User: The target is a CarD family transcriptional regulator from Bacillaceae: MFQIGDYIVYPTQGAGVIEAIEEKEILGEKRPYYIIKMKIIKMQVMIPLGKEKNARIRIVSDDHTLEEVMEIFHHGETNTNLSMKERYKINTEKLKTGGMKDGAEVVRDLLRINKKKSLNSSEKQMLESARKIFIGELGLIKGITDHQAADMLNDQVS

The starting design is a 79-residue minibinder: GIEIGPGVTEQDRRDFLEELEAVAAERGVSLERVLSMSFYISKTPSGEPVVTLILSDDQVPDYDAIGVAARAVERFSAR

A model of the two together, with the target as the first chain:
Amino acid sequence: MFQIGDYIVYPTQGAGVIEAIEEKEILGEKRPYYIIKMKIIKMQVMIPLGKEKNARIRIVSDDHTLEEVMEIFHHGETNTNLSMKERYKINTEKLKTGGMKDGAEVVRDLLRINKKKSLNSSEKQMLESARKIFIGELGLIKGITDHQAADMLNDQVS
Amino acid sequence: GIEIGPGVTEQDRRDFLEELEAVAAERGVSLERVLSMSFYISKTPSGEPVVTLILSDDQVPDYDAIGVAARAVERFSAR
């Protein structure tokens, strides 16, 4: 059960905040809903109380989980034996889990591949979206700006 | 479907529907799947449009249709 002010992650769309819990009458049924303001998209989301698991919504990761995620991001291995279609399918399924580790793996792998060979348009869009989502959650965990969070992902020499 | 609140015009509803249709076509998602979800268009006190997606409790969300909606909201808001 979430509380007002909780930061949550909505699969494929990224982080949001529980702004309110309000009763709404929909199709003749009056029940309480979470009112969620999303960080990346301008859309609000209303979810019936008690249905958080059906939507695969989770609280944002804690610092311990983030440490594990960053280890995976920087030092995990990328499978180079996948065809483009196999890779796209696997990454799509990872992003649909909503897990931060899965998202980090997608961003890591696509960044590495893109450095060696330009991604096609579908994978470029996937990388752009997954990166925004990953950066957004990282920023919320650390209490920093998206720009500062993006800098934490960069391994480049100045 | 798309419902509208106070201060939101039928033209706003048509504009949002137009964006849903365009994005759905681009991504190969049927418009019928997208419109099976419930949308509500309202306005902030400053007059900016807000689109709310109302999730049902019947099933796992259709993330592909939600992705269409998110992109369409982005385009609708940029008009």

Where do they meet?

Expert: The binder's third strand pairs through its backbone with target Q44 and M46. The following loop reaches target R31 and K51, and the third helix lies along target Y10 to Q13 and I41 to M43, with a salt bridge to target K96. All structures and outcomes here are computed, not measured. Each variant is compared with the template, the best design so far.

User: What does T52W+Y63L+I66Y do?

Expert: Strand residue T52 touches target Q44 and M46. In the helix, Y63 rests against target Y10, P11 and T12 and hydrogen-bonds to the target A55 backbone, while I66 meets target Y10 and Q13. Predicted binding is weaker. L63 keeps only target T12, and the binder shifts, losing its salt bridge to target R31. The bulkier W52 and Y66 find new neighbors but may help displace it.

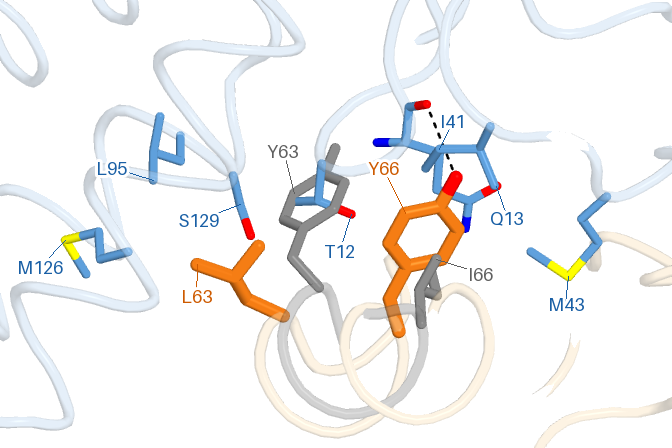
Y63L and I66Y near target T12, Q13, I41 and M43, with the old binder laid onto the new pose, old side chains gray, new ones orange and target residues blue. Throughout, dashed lines are the polar contacts of just the one model drawn; the discussion ignores those that don't recur across predictions.

User: And I54V+D57L+Y63V?

Expert: Besides Y63, this changes I54, which lies against target I26 and M46, and loop residue D57, the salt-bridge partner of target R31. The variant underperforms in silico. V54 keeps its neighbors, but leucine cannot pair with arginine and V63 only grazes target T12. Either loss could matter.

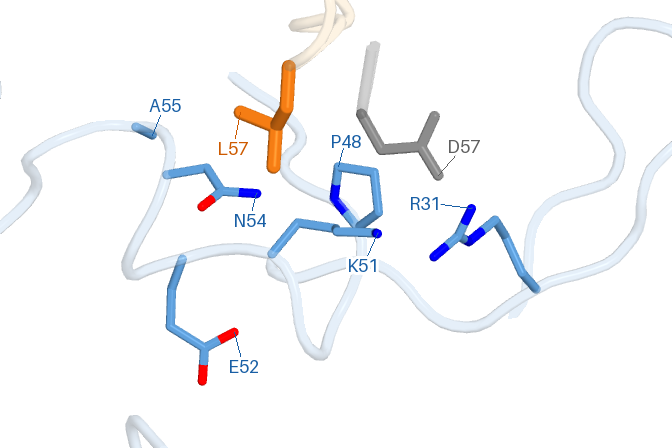
D57L near target R31, P48 and K51.

User: What about S56R+Y63Q?

Expert: Loop residue S56 just brushes target P48, while Y63 has its broad contact around target P11. Predicted binding is about unchanged. Q63 makes only faint contacts, and R56 reaches target L27. That gain may offset the lost ring, or the tyrosine may be dispensable here.

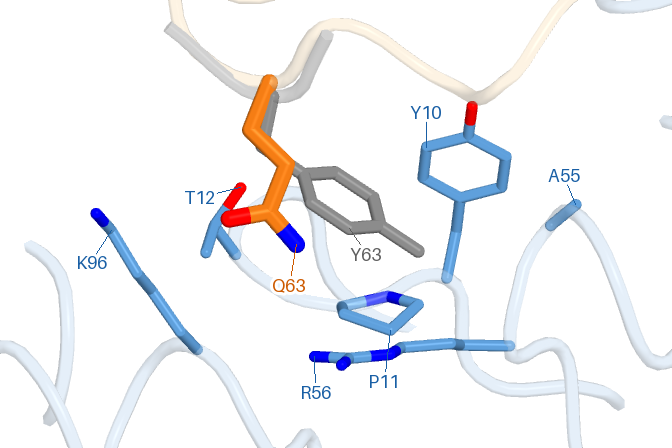
Y63Q near target Y10, P11, T12 and K96.

User: How does I54V+V60L+V73Y fare?

Expert: I54 sits against target I26 and M46, loop residue V60 skims target N54 and R56, and helix residue V73 meets target K42 and M43. This one is predicted to bind more weakly. The replacements keep or add contacts, so the contacts leave the drop unexplained.

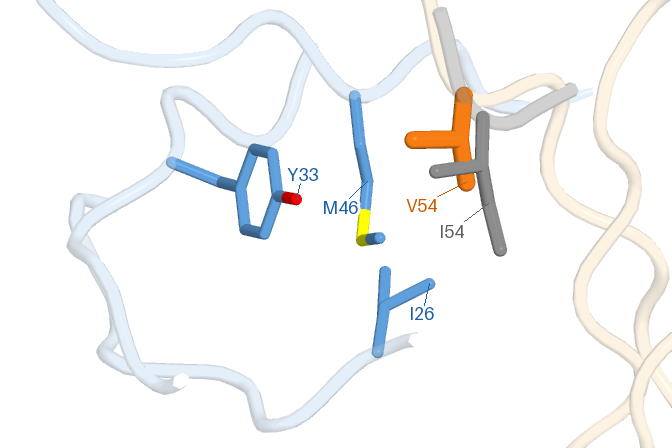
I54V beside target I26, Y33 and M46.

User: And A69E+S77D?

Expert: Both are helix residues with light contacts, A69 to target M43 and S77 to target K42. The pair is computed to be unfavorable. E69 hydrogen-bonds to target Q13, but D77 forms no salt bridge with the lysine, and the bridge to target R31 disappears. The added acids may cost more to shield from water than they return.

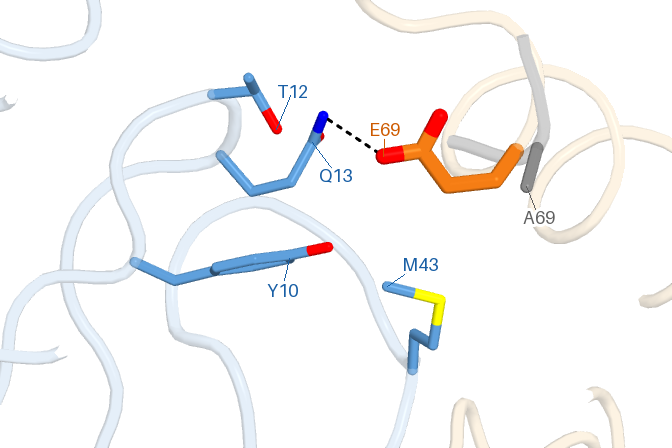
A69E near target Q13 and M43.

User: What happens with T52L+L53I?

Expert: These strand residues contact target Q44 and M46, and L53 also leans on target M43. The variant is much less likely to bind, by the model. The backbone pairing survives, but L52 trades target Q44 for I35, and the target R31 bridge is lost. Altered side-chain branching may disturb how the strand sits.

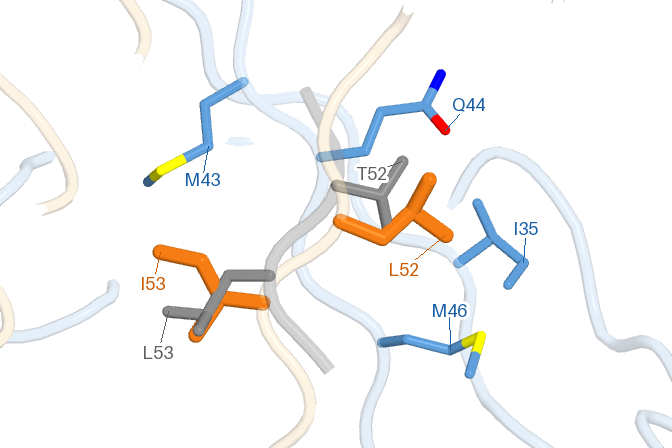
T52L and L53I beside target I35, M43, Q44 and M46.

User: What about D12E+Y40R+V73D?

Expert: D12 in the first helix and Y40 in the second strand have no steady target contact; V73 touches target K42 and M43. Predicted binding is stronger, and this becomes the template. D73 hydrogen-bonds to the target M43 backbone, plausibly securing the helix in this design. E12 and R40 stay clear of the target, though indirect effects are possible.

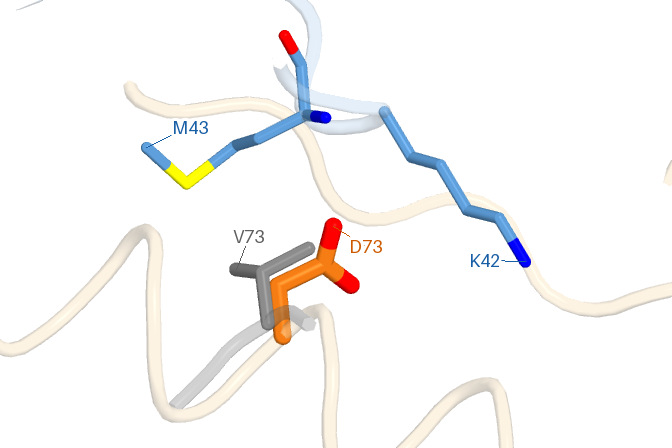
V73D beside target K42 and M43.

User: And S38L+L55N?

Expert: S38, in the second strand, has no lasting target contact. L55, in the pairing strand, nestles among target Y10, V45 and I47. The variant is predicted to bind far more tightly, so both swaps join the template. N55 keeps the backbone bond to target M46 and hydrogen-bonds to target Y10, while L38 grazes target I26 and L27. Binder T52 and I54 gain target V45 and Y33, suggesting a snugger strand, though neither swap can be credited alone.

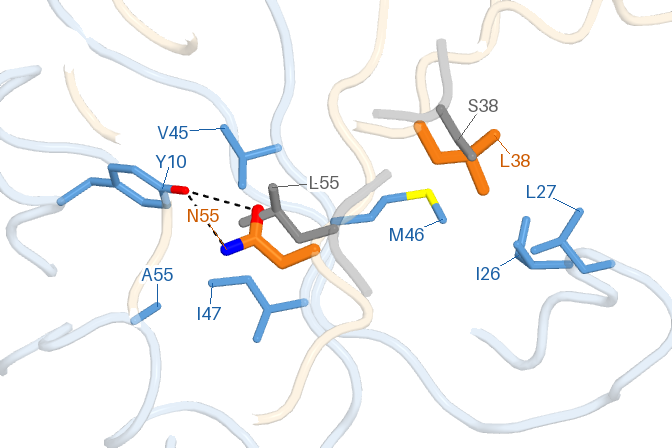
L55N and S38L near target Y10, I26, L27 and I47.

User: What does E32A+N55L+D73V do?

Expert: E32, in the second helix, makes no steady target contact. N55 hydrogen-bonds to target Y10, and D73 to the target M43 backbone. The variant underperforms badly in silico. Both bonds vanish and the strand loses side-chain contacts, which L55's return to target V45 apparently cannot offset here.

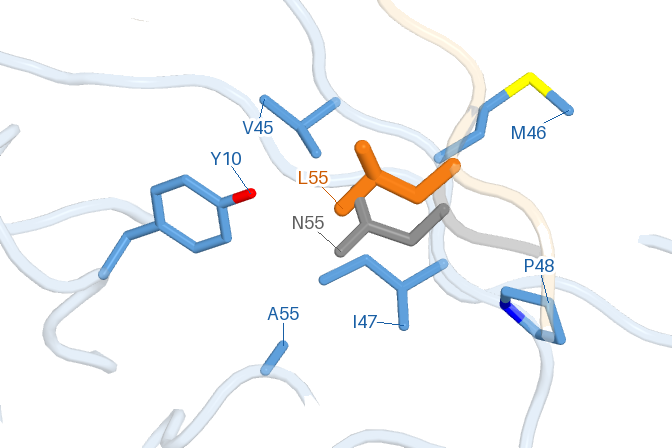
N55L among target Y10, V45 and I47.

User: And Y63R+A70F?

Expert: Y63 now spans target Y10 to T12 and K96, and helix residue A70 touches target I41. Predicted binding is much weaker. R63 keeps target P11 and the backbone bond to target A55. F70 touches many residues, including target M38 and V45, but the binder shifts and its strand loses contacts. The large ring may wedge the helix out of place.

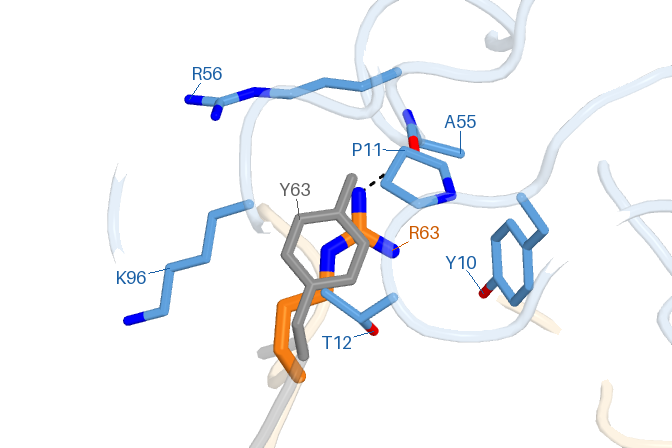
Y63R near target P11, A55 and K96.

User: What about E32A+N55L with D73 left in place?

Expert: Again, E32 is off the interface and N55 bonds to target Y10. This variant is less likely to bind, by the model, and L55 lacks that bond. The drop is smaller than with D73V included, suggesting that D73 helps in this setting.

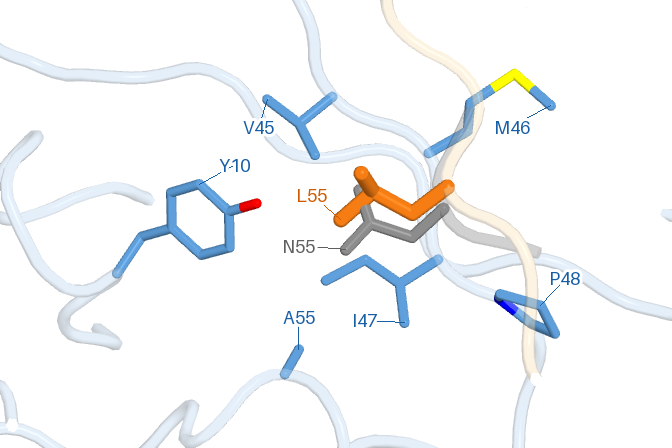
N55L beside target Y10, V45 and I47.

User: How does V50K+D57L+S77D fare?

Expert: Strand residue V50 touches target Q44, D57 only brushes target N54 in this template, and S77 hydrogen-bonds to target K42. The combination is computed to be unfavorable. K50 hardly reaches its neighbor, L57 has no steady partner, and D77 loses the hydrogen bond. These small losses probably add up.

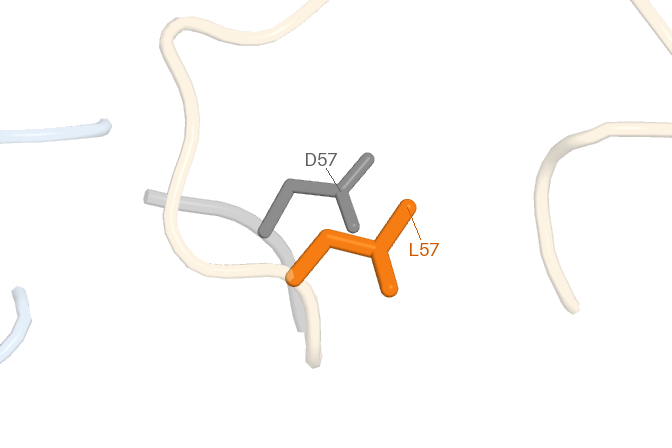
D57L, with no target residue close enough to draw.

User: And N55G+Y63F+A70S?

Expert: N55 bonds to target Y10, Y63 to the target A55 backbone, and A70 touches target I41. The variant is predicted to bind far more weakly. Both bonds go, F63 moves toward target S129 and I133, and the shifted binder loses V51's backbone pairing with target Q44. Removing the side chain at 55 and the hydroxyl at 63 may leave it poorly located.

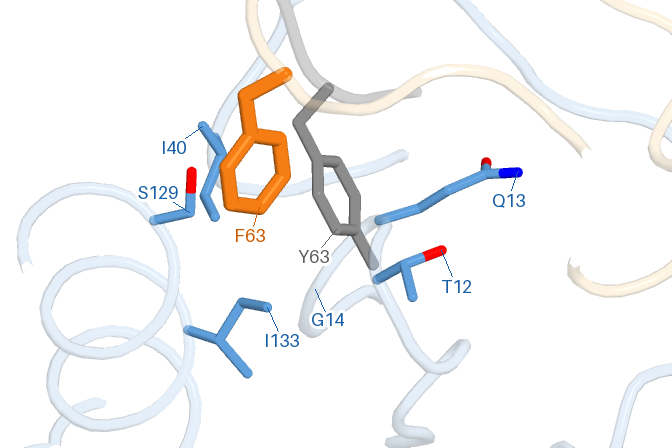
Y63F near target T12, S129 and I133, with the old binder laid onto the new pose.

User: What happens with Y63W+D73F?

Expert: Y63 and D73 hydrogen-bond to the backbone of target A55 and M43, respectively. Predicted binding is far weaker. The new rings keep the neighboring side-chain contacts but make neither bond, and N55's bond to target Y10 also goes. Extra bulk seems a poor substitute.

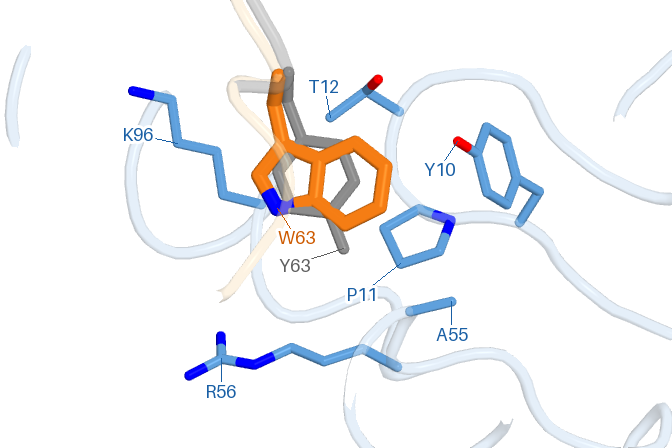
Y63W near target Y10, P11, T12 and K96.

User: And T52N+D73W+S77D?

Expert: T52 touches target Q44, V45 and M46, D73 bonds to target M43, and S77 to target K42. The variant underperforms by a wide margin in silico. N52 retains only target M46, and D77 scarcely touches the lysine. W73 bonds to the target K42 backbone, apparently too little to make up for the looser strand.

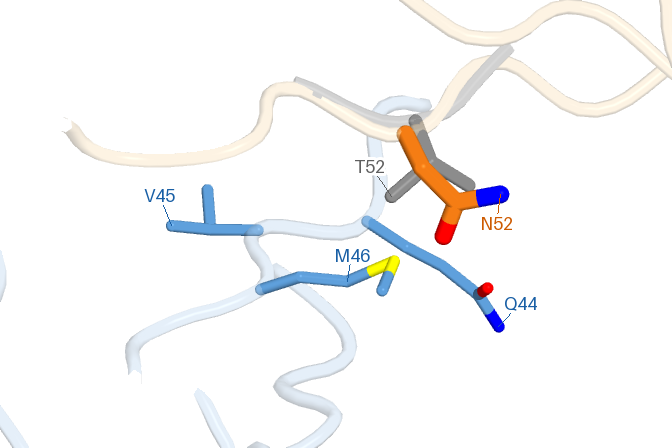
T52N beside target Q44, V45 and M46.

User: What about L38E+D57E+A69L?

Expert: L38 skims target I26 and L27, D57 brushes target N54, and A69 rests on target M43. The model sees little difference in binding, so the template stays. E57 forms a salt bridge with target R31 but also nears the like charge of target E29. E38 loses contact and L69 keeps target M43. Gains and losses may cancel.

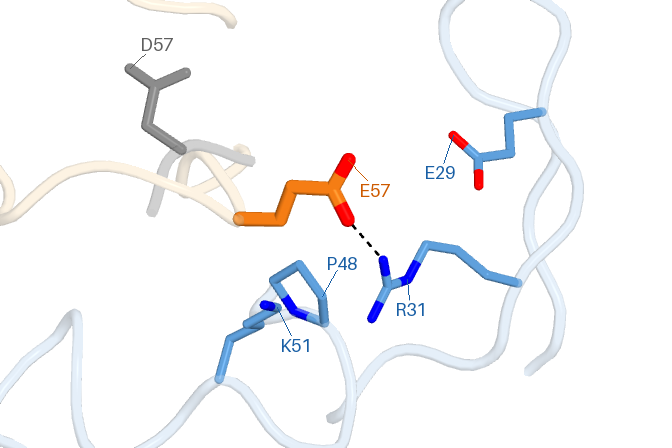
D57E near target E29, R31 and K51.

User: And N55L+P61N+D73V?

Expert: N55 bonds to target Y10, loop residue P61 touches target A55, and D73 bonds to target M43. This variant is predicted to bind more tightly and becomes the template. N61 hydrogen-bonds to the target N54 backbone, and V60 gains a backbone bond to target Y10 and contacts with target I47 and K51. L55 meets target V45 and I47, and V73 meets target I41 and M43. Replacing the rigid proline may let the loop settle and take over N55's role. However, the earlier variant with N55L+D73V also carried E32A, so P61N is not isolated.

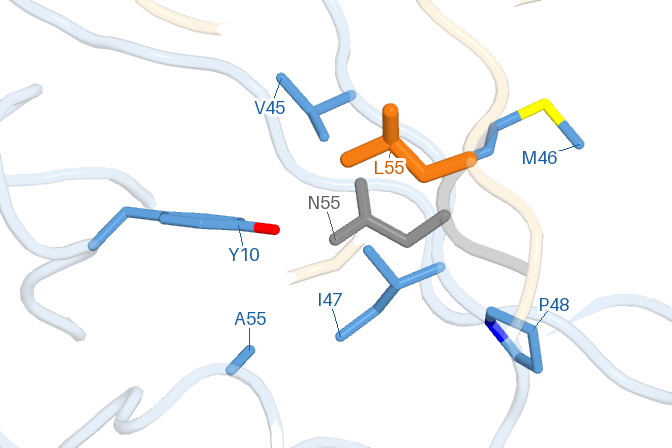
N55L against target V45, M46 and I47.

User: Which design is best overall?

Expert: That one, with a confidently modelled interface and much stronger predicted binding than the start. Positions 55 and 73 have reverted, leaving D12E+S38L+Y40R+P61N: GIEIGPGVTEQERRDFLEELEAVAAERGVSLERVLSMLFRISKTPSGEPVVTLILSDDQVNDYDAIGVAARAVERFSAR

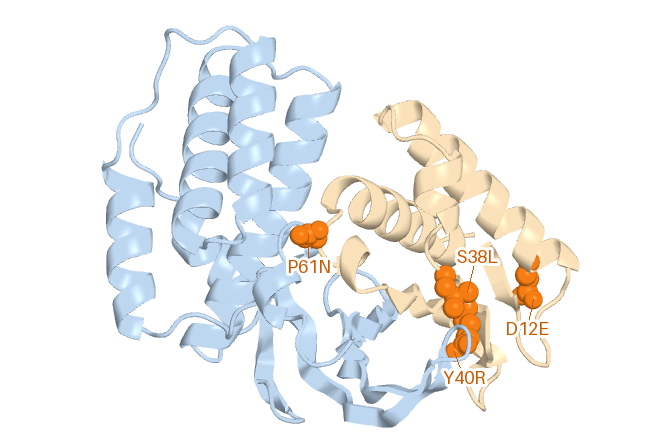
The final complex, with the target pale blue, the binder pale orange and side chains that differ from the start as orange spheres.

User: So what does this target want from a binder?

Expert: The predictions favor a strand at binder positions 51 to 55 paired with target Q44 and M46, with a small threonine at 52 and hydrophobic isoleucine at 54. They favor an acid at 57 near target R31, and retain D64 opposite target K96. Tyrosine at 63 offers a ring for target Y10 to T12 and a hydrogen bond to target A55; only the glutamine variant holds level without it.

Positions 55, 61 and 73 appear linked. With P61, the model prefers polar N55 and D73; with N61 and the loop bonded to target Y10, hydrophobic L55 and V73 do well.

The predictions argue against aromatic bulk at 52, 70 or 73, glycine at 55, leucine at 57 and aspartate at 77, although each appears only alongside other swaps. Extra contacts that come with a displaced binder or a looser strand are not favored.